The nanobody in this example covers a strand of a bacterial response regulatory domain-containing protein, along with the loop leading into that strand and the helices on either side. The surface mixes hydrophobic side chains with polar and acidic ones.

Target sequence: MDKAILCVDDEKSILDSLKGQLKRNLGHDFIIEQAEDAKEAMEVLEELMLEQDIQVVVIVSDWLMPDIKGDEFLTEVHARWPGIKKILLTGHANVDAVQRLTNNDSLYAMLQKPWQEDELINTIQSGL

Starting nanobody: EVQLVESGGGLVQAGGSLRLSCVASGINIENLVTAWYRQPPGNERDWVATIVSVVTLYADSVKGRFTVSRDNAKNTLYLQMNSLEPEDTATYYCWDNVNQIWGQGTLVTVSS

Folding the sequences together gives this model.
Amino acid sequence: MDKAILCVDDEKSILDSLKGQLKRNLGHDFIIEQAEDAKEAMEVLEELMLEQDIQVVVIVSDWLMPDIKGDEFLTEVHARWPGIKKILLTGHANVDAVQRLTNNDSLYAMLQKPWQEDELINTIQSGL
Amino acid sequence: EVQLVESGGGLVQAGGSLRLSCVASGINIENLVTAWYRQPPGNERDWVATIVSVVTLYADSVKGRFTVSRDNAKNTLYLQMNSLEPEDTATYYCWDNVNQIWGQGTLVTVSS
Repeated sequence: MDKAILCVDDEKSILDSLKGQLKRNLGHDFIIEQAEDAKEAMEVLEELMLEQDIQVVVIVSDWLMPDIKGDEFLTEVHARWPGIKKILLTGHANVDAVQRLTNNDSLYAMLQKPWQEDELINTIQSGL
Repeated sequence: EVQLVESGGGLVQAGGSLRLSCVASGINIENLVTAWYRQPPGNERDWVATIVSVVTLYADSVKGRFTVSRDNAKNTLYLQMNSLEPEDTATYYCWDNVNQIWGQGTLVTVSS
């Protein structure tokens, strides 16, 4: 069964950086997918996991998105696919969002922007 | 193998302070969700505090009195407990969400 990592962020430069870092380090073993908002992310998850039998093992998602907050998105993903490790990537800490995600065990890890490449890779590998 | 080892528990009078430590081995805890829980005698485990990255969270009952922190160089969590009350009497556990692993626990007894 093929495995994938999904990156979700409304800023293309962030997605390009994440995808580049992940492909360089993990692209041999994992498909690296991306989405620009929560709606697209859900469509990608459904396509990969329900249509193509590809297991999404990790999501790296921004908290601030145009239509829905990342903690709301990650909570929805957790309700549907609790086995996916969920990483929050954020430019500023939001205590209430972190509280909500940790209260229902939705959150695996959190990284702050800007991040170091090895920090991202080590965090993801801890969950694999 | 991943291990968590708590220490620092003991007997203390009300109003006193203790610092608990949890040394992790086999995993780097710097960016992971990690937490302190406590189990009062005859009761269920209750959440005490969580640290993830730079964010710290506390149960209302300990807010302002307890401080969770992490020393990344030592891969160690700390719980600084001040203004202790008899109700804080419990076995304290550190917990690693990644591996769903508990430490062995350290007993804190607060006497009046």

All structures and binding changes here come from computer prediction, not from measurement. Residues are numbered sequentially along each chain, without an antibody numbering scheme. Every substitution is in the binder, and each variant is made from, and compared with, the running best.

## Variant 1: position 31

Changing asparagine 31 to phenylalanine in CDR1 has a positive predicted effect. The hydrogen bond to the target's Glu119 goes, but the backbone bond to Met110 and the packing against Leu111 and Glu119 remain. The ring probably covers this partly hydrophobic patch better than a small amide does. This variant becomes the running best.

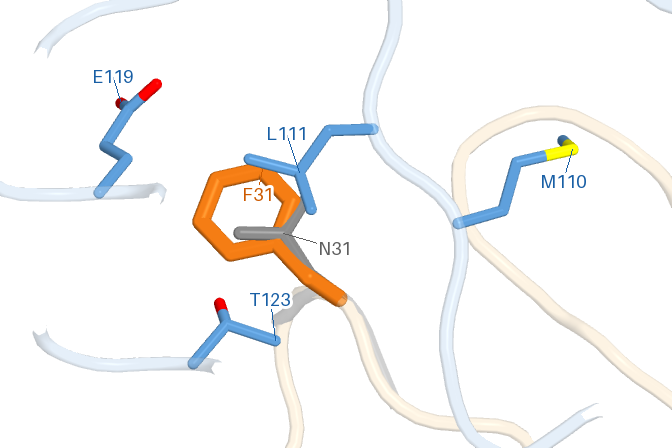
Asparagine 31 to phenylalanine near the target's Met110, Leu111 and Glu119, with the old side chain gray, the new one orange and target residues blue. These views use one predicted model apiece and draw its polar contacts as dashes; the text follows the consensus of the predictions, so the two can differ.

## Variant 2: positions 32, 97 and 98

Leucine 32 to isoleucine, asparagine 97 to lysine and valine 98 to alanine together give a positive predicted effect. Positions 32 and 98 still touch the target's Tyr108. In CDR3, Lys97 trades a hydrogen bond to the target's Leu107 backbone for packing there and a salt bridge with Asp105. The charge pairing may help, though it is not tested alone. All three are carried forward.

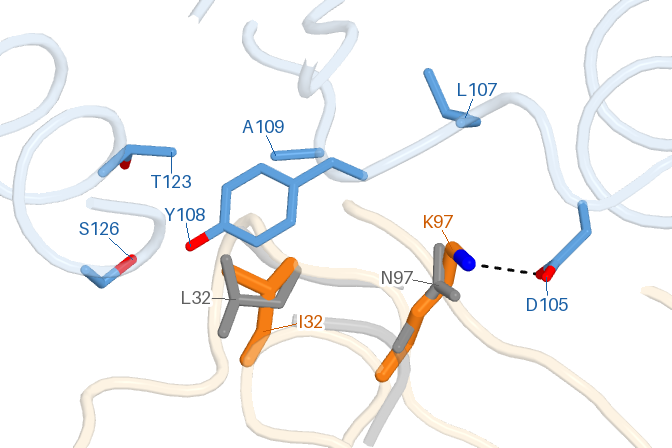
Asparagine 97 to lysine and leucine 32 to isoleucine, with the target's Asp105, Leu107 and Tyr108.

## Variant 3: positions 30, 54 and 55

With glutamate 30 to glutamine, valine 54 to leucine and valine 55 to leucine, the predicted effect is negative. Gln30 removes a like charge near the target's Glu119. In CDR2, however, Leu54 only grazes the target's Gln112, Leu55 shifts from Val95 to Ala93, and the binder's Val52 loses its packing. The longer leucines may unseat this loop.

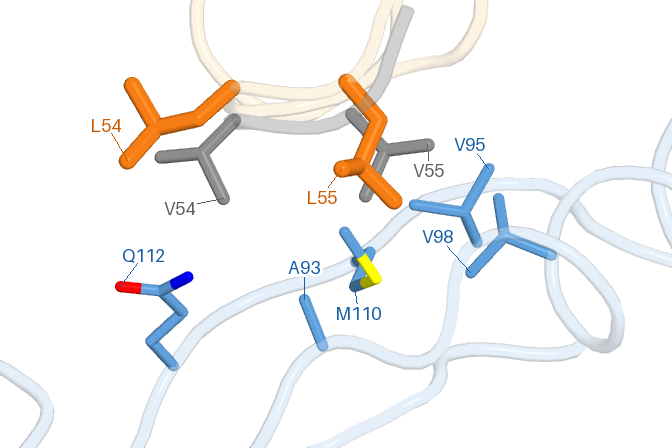
Valines 54 and 55 to leucine, with the target's Ala93, Val95, Val98, Met110 and Gln112.

## Variant 4: positions 32, 56 and 98

Isoleucine 32 to histidine, threonine 56 to isoleucine and alanine 98 to proline have a strongly negative predicted effect. No reliable complex emerges. Ile32 and Ala98 both lay against the target's Tyr108, whereas Thr56 hardly reached Val95, so disruption around the tyrosine is one possible cause.

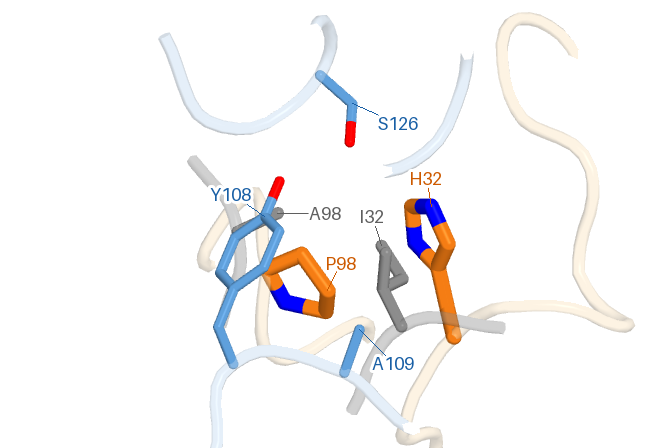
Alanine 98 to proline and isoleucine 32 to histidine, near the target's Tyr108.

## Variant 5: positions 30 and 99

For glutamate 30 to glutamine with asparagine 99 to serine, the predicted effect is positive. Position 99 makes no lasting target contact in either form, while the binder's Lys97 shifts its packing from the target's Asp105 to Tyr108. Neutral Gln30 plausibly relieves repulsion from the target's Glu119, which would point to the leucines as the trouble in variant 3. Both substitutions join the running best.

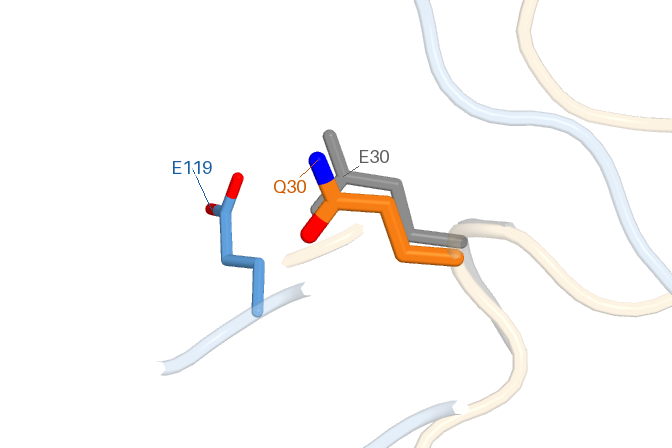
Glutamate 30 to glutamine beside the target's Glu119.

## Variant 6: position 27

Isoleucine 27 to leucine leaves predicted binding essentially unchanged. Packing against the target's Ser126 fades to a glancing touch, suggesting that this contact matters little. Ile27 stays.

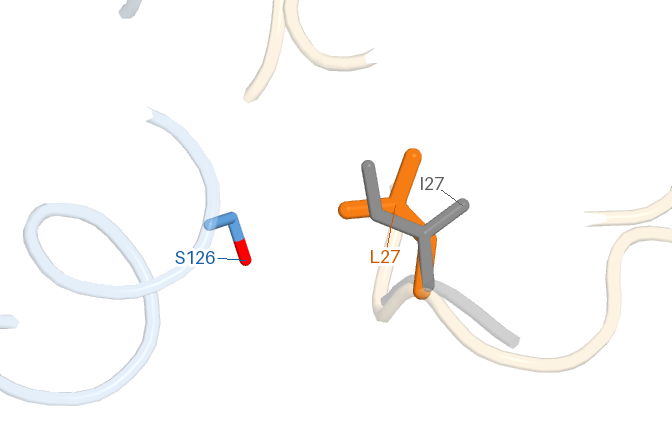
Isoleucine 27 to leucine beside the target's Ser126.

## Variant 7: positions 27 and 52

Pairing isoleucine 27 to leucine with valine 52 to tryptophan makes the predicted effect strongly negative. The binder's placement becomes uncertain. Since Leu27 alone is neutral, tryptophan is the likely cause. Val52 fits against the target's Leu107, Ala109 and Met110, where a double ring probably lacks room.

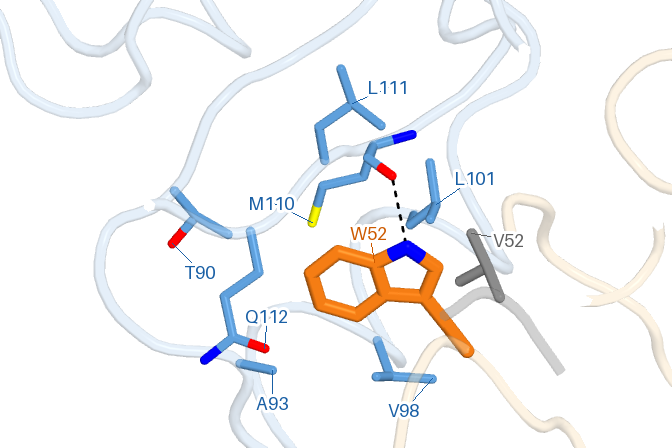
Valine 52 to tryptophan, with the target's Ala93, Val98, Leu101 and Met110.

## Variant 8: positions 32 and 53

Isoleucine 32 to threonine with serine 53 to alanine is strongly negative in the prediction. No dependable binding mode is found. Threonine offers less hydrophobic surface to the target's Tyr108, and alanine removes a hydroxyl beside Met110. Either could be responsible.

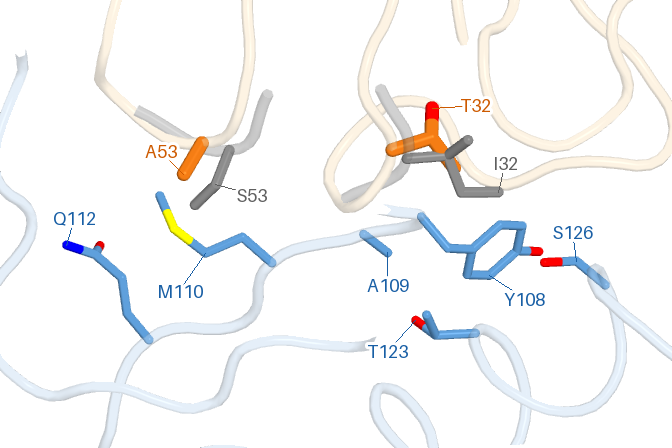
Isoleucine 32 to threonine and serine 53 to alanine, with the target's Tyr108 and Met110.

## Variant 9: positions 53, 55 and 95

Serine 53 to arginine, valine 55 to leucine and tryptophan 95 to tyrosine bring a large negative predicted effect. The model cannot settle on a complex. Ser53 and Val55 both rested on the target's Met110, where larger residues may crowd the interface. The binder's Trp95 only brushed Asp105, but its replacement could also contribute.

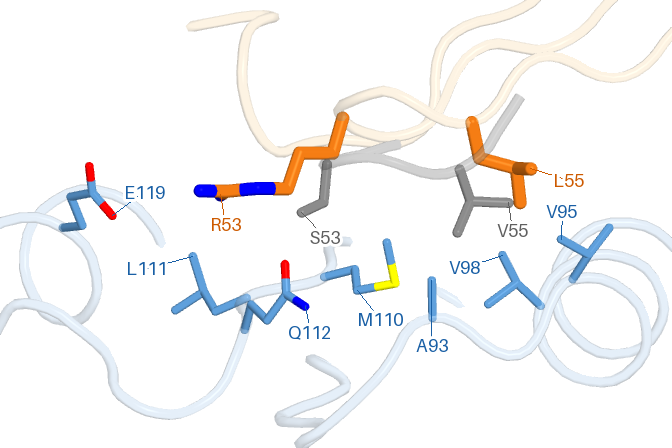
Valine 55 to leucine and serine 53 to arginine, with the target's Val95, Val98, Met110 and Gln112.

## Variant 10: positions 31, 97 and 98

The predicted effect of phenylalanine 31 to asparagine, lysine 97 to glycine and alanine 98 to proline is strongly negative. Asn31 hydrogen-bonds to the target's Glu119 and Thr123, and the Pro98 backbone to Lys85. Gly97, though, gives up the lysine's contacts with the target's Asp105, Leu107 and Tyr108. The new bonds apparently cannot replace the ring and the lysine.

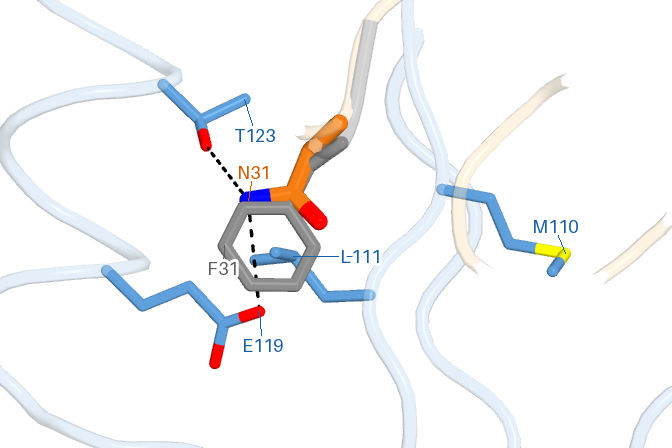
Phenylalanine 31 to asparagine, with the target's Leu111, Glu119 and Thr123.

## Variant 11: positions 32 and 33

Isoleucine 32 to threonine plus valine 33 to threonine gives a strongly negative predicted effect. The docking is no longer trustworthy. Threonine keeps the branched shape but brings hydroxyls to where nonpolar groups met the target's Leu107 and Tyr108, and burying them is probably costly.

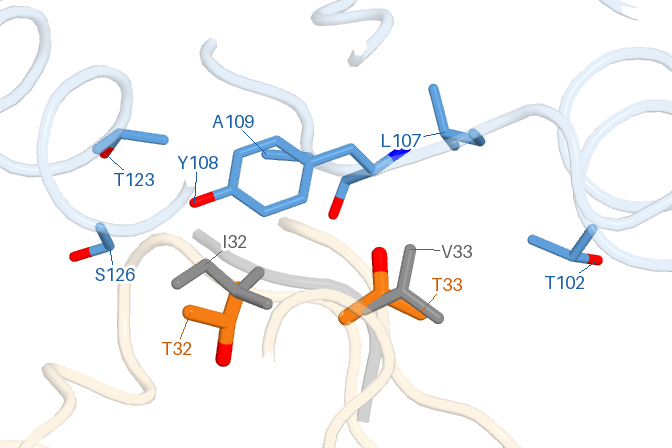
Valine 33 and isoleucine 32 to threonine, laid onto the earlier design's pose near the target's Leu107 and Tyr108.

## Variant 12: positions 31 and 33

When phenylalanine 31 to threonine accompanies valine 33 to phenylalanine, the predicted effect is strongly negative. No clear arrangement of the chains results. The original residues made backbone hydrogen bonds to the target's Met110 and Tyr108, respectively, and shrinking one while enlarging the other may upset that pairing.

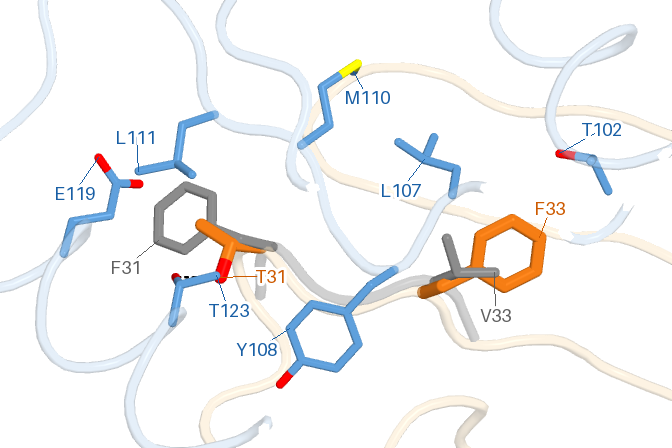
Phenylalanine 31 to threonine and valine 33 to phenylalanine, with the target's Leu107, Tyr108, Met110 and Leu111.

## Variant 13: positions 32, 53 and 97

Isoleucine 32 to leucine, serine 53 to isoleucine and lysine 97 to glycine produce a large negative predicted effect. The interface cannot be modelled with confidence. Leu32 was accommodated in the starting design, so suspicion falls more on added bulk beside the target's Met110 and on removing the partner of Asp105.

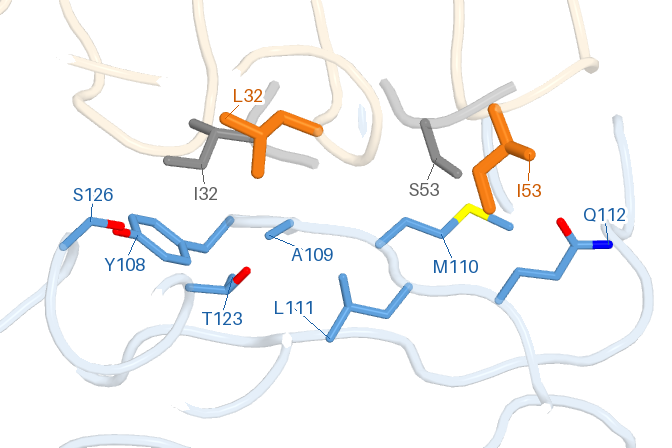
Serine 53 to isoleucine and isoleucine 32 to leucine, with the target's Tyr108 and Met110.

## Variant 14: positions 31 and 32

For phenylalanine 31 to tryptophan with isoleucine 32 to valine, the predicted effect is strongly negative. Although both changes are conservative, no convincing complex forms. Tryptophan may be too large beside the target's Leu111, or valine too short to cover Tyr108.

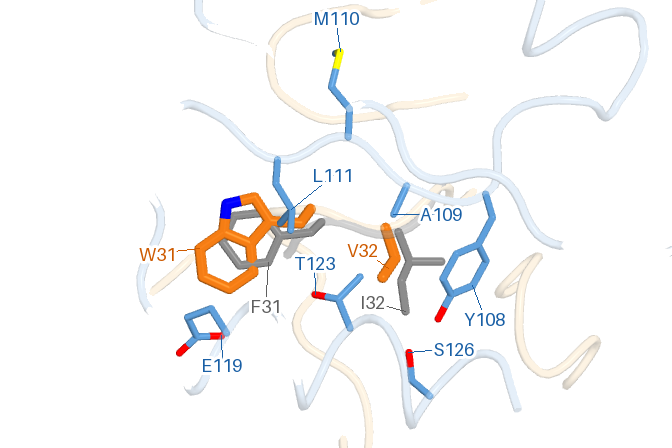
Phenylalanine 31 to tryptophan and isoleucine 32 to valine, with the target's Tyr108, Leu111 and Glu119.

## Variant 15: positions 31 and 32

Phenylalanine 31 to alanine and isoleucine 32 to leucine have a sharply negative predicted effect. Leu32 still meets the target's Tyr108, but Ala31 no longer reaches Glu119, which now hydrogen-bonds to the binder's Gln30. The binder's Val33 also loses its packing and backbone bond with Tyr108, so the ring at 31 may help hold the whole loop in place.

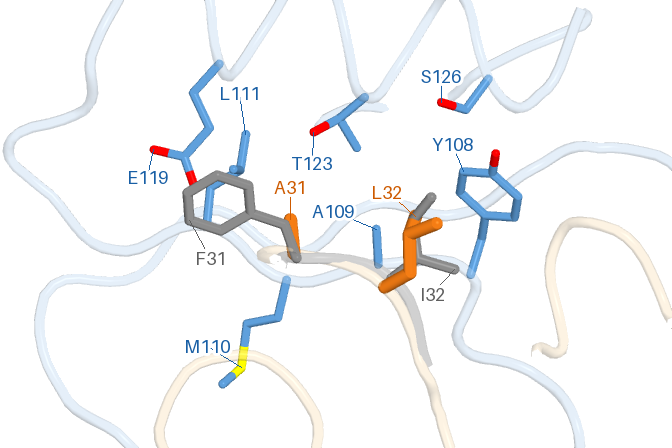
Phenylalanine 31 to alanine and isoleucine 32 to leucine, with the target's Tyr108, Leu111 and Glu119.

## Variant 16: positions 54 and 97

Valine 54 to asparagine with lysine 97 to tyrosine is strongly negative for predicted binding. Tyr97 keeps the hydrogen bond to the target's Asp105 backbone and the packing on Leu107 and Tyr108, but cannot form the salt bridge. Asn54 scarcely reaches the target's Gln112. The missing charge may matter, though the looser CDR2 could too.

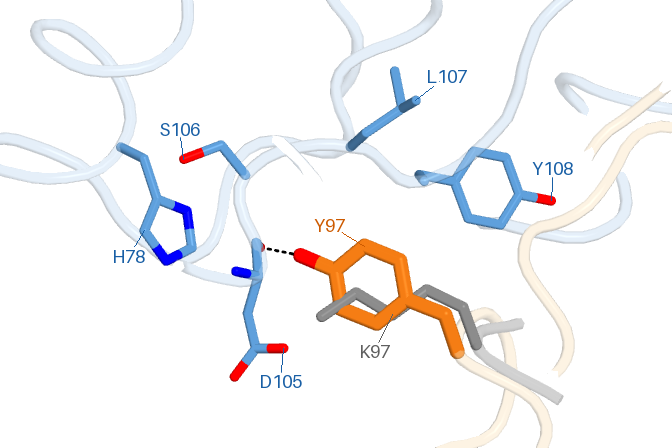
Lysine 97 to tyrosine, with the target's Asp105, Leu107 and Tyr108.

## Variant 17: positions 31, 97 and 98

Combining phenylalanine 31 to asparagine, lysine 97 to glycine and alanine 98 to valine gives a strongly negative predicted effect. Asn31 bonds to the target's Glu119, the binder's Val98 touches Tyr108, and Gly97 holds no stable contact. This is variant 10 without proline, which implicates the changes the two share.

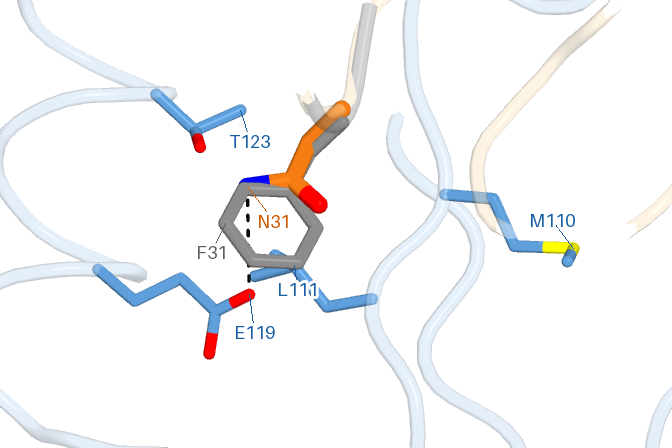
Phenylalanine 31 to asparagine, with the target's Met110, Leu111 and Glu119.

## Variant 18: position 33

Valine 33 to serine, on its own, has a strongly negative predicted effect. The binder loses any well-defined position. Serine could in principle keep the backbone bond to the target's Tyr108, so the likely loss is valine's hydrophobic packing against Leu107 and Tyr108.

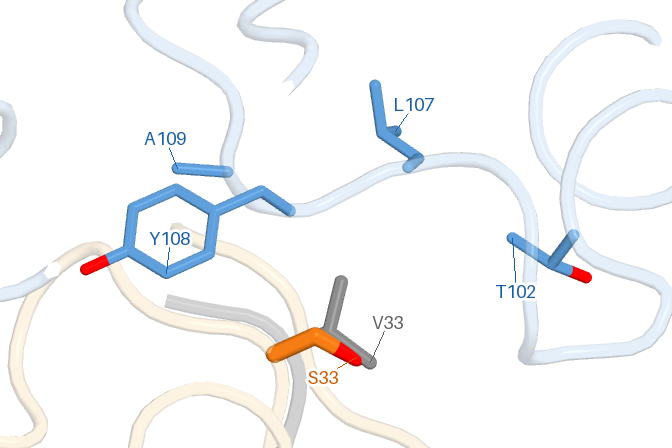
Valine 33 to serine, with the target's Thr102, Leu107 and Tyr108.

## Variant 19: positions 30, 32 and 98

With glutamine 30 to arginine, isoleucine 32 to leucine and alanine 98 to proline, the predicted effect is negative. Arg30 gains a salt bridge with the target's Glu119 and Pro98 stays on Tyr108, but Leu32 moves from Tyr108 to Ser126. CDR2 also loses packing on the target's Val98, Leu107 and Gln112. The new ion pair apparently does not offset these losses.

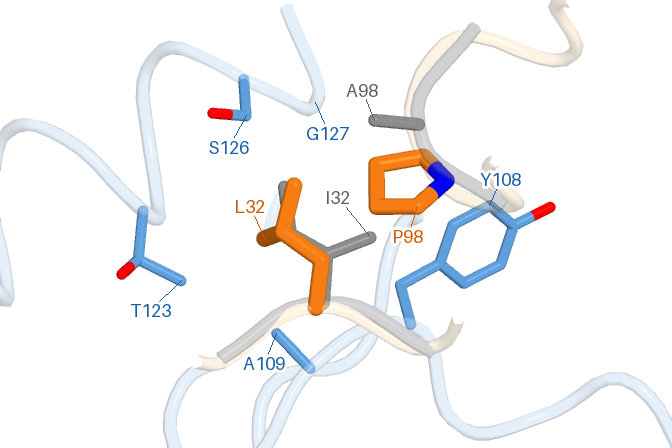
Isoleucine 32 to leucine and alanine 98 to proline, with the target's Tyr108 and Ser126.

## What the predictions favor

The best design overall is variant 5, carrying Gln30, Phe31, Ile32, Lys97, Ala98 and Ser99. Its interface is modelled confidently, and its predicted binding is far better than that of the starting design.

Final nanobody: EVQLVESGGGLVQAGGSLRLSCVASGINIQFIVTAWYRQPPGNERDWVATIVSVVTLYADSVKGRFTVSRDNAKNTLYLQMNSLEPEDTATYYCWDKASQIWGQGTLVTVSS

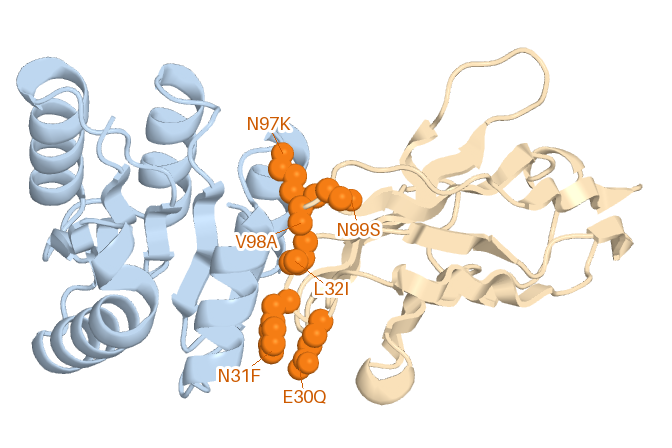
The final complex, with the target pale blue, the binder pale orange and side chains that differ from the start as orange spheres.

The predictions favor a CDR1 whose backbone pairs with the target's Tyr108 and Met110. Phenylalanine at binder position 31 covers Leu111 and Glu119, while hydrophobic Ile32 and Val33 pack around Tyr108. The evidence is most direct for positions 31 and 33, each changed alone.

Grouped substitutions suggest the rest. CDR2 does best with compact residues: Val52, Ser53 and Val55 around the target's Met110, and Val54 at Gln112. The binder's Leu57 rests on the helix bearing the target's Val98 and Thr102. Lysine at binder position 97 complements the target's Asp105, and a neutral residue at 30 suits the neighborhood of Glu119.

The changes to avoid, by these predictions, are polar residues at binder positions 32 and 33, replacement of Phe31 or Lys97, and extra bulk in CDR2. An added hydrogen bond or salt bridge is not expected to help when it comes at the expense of this close packing.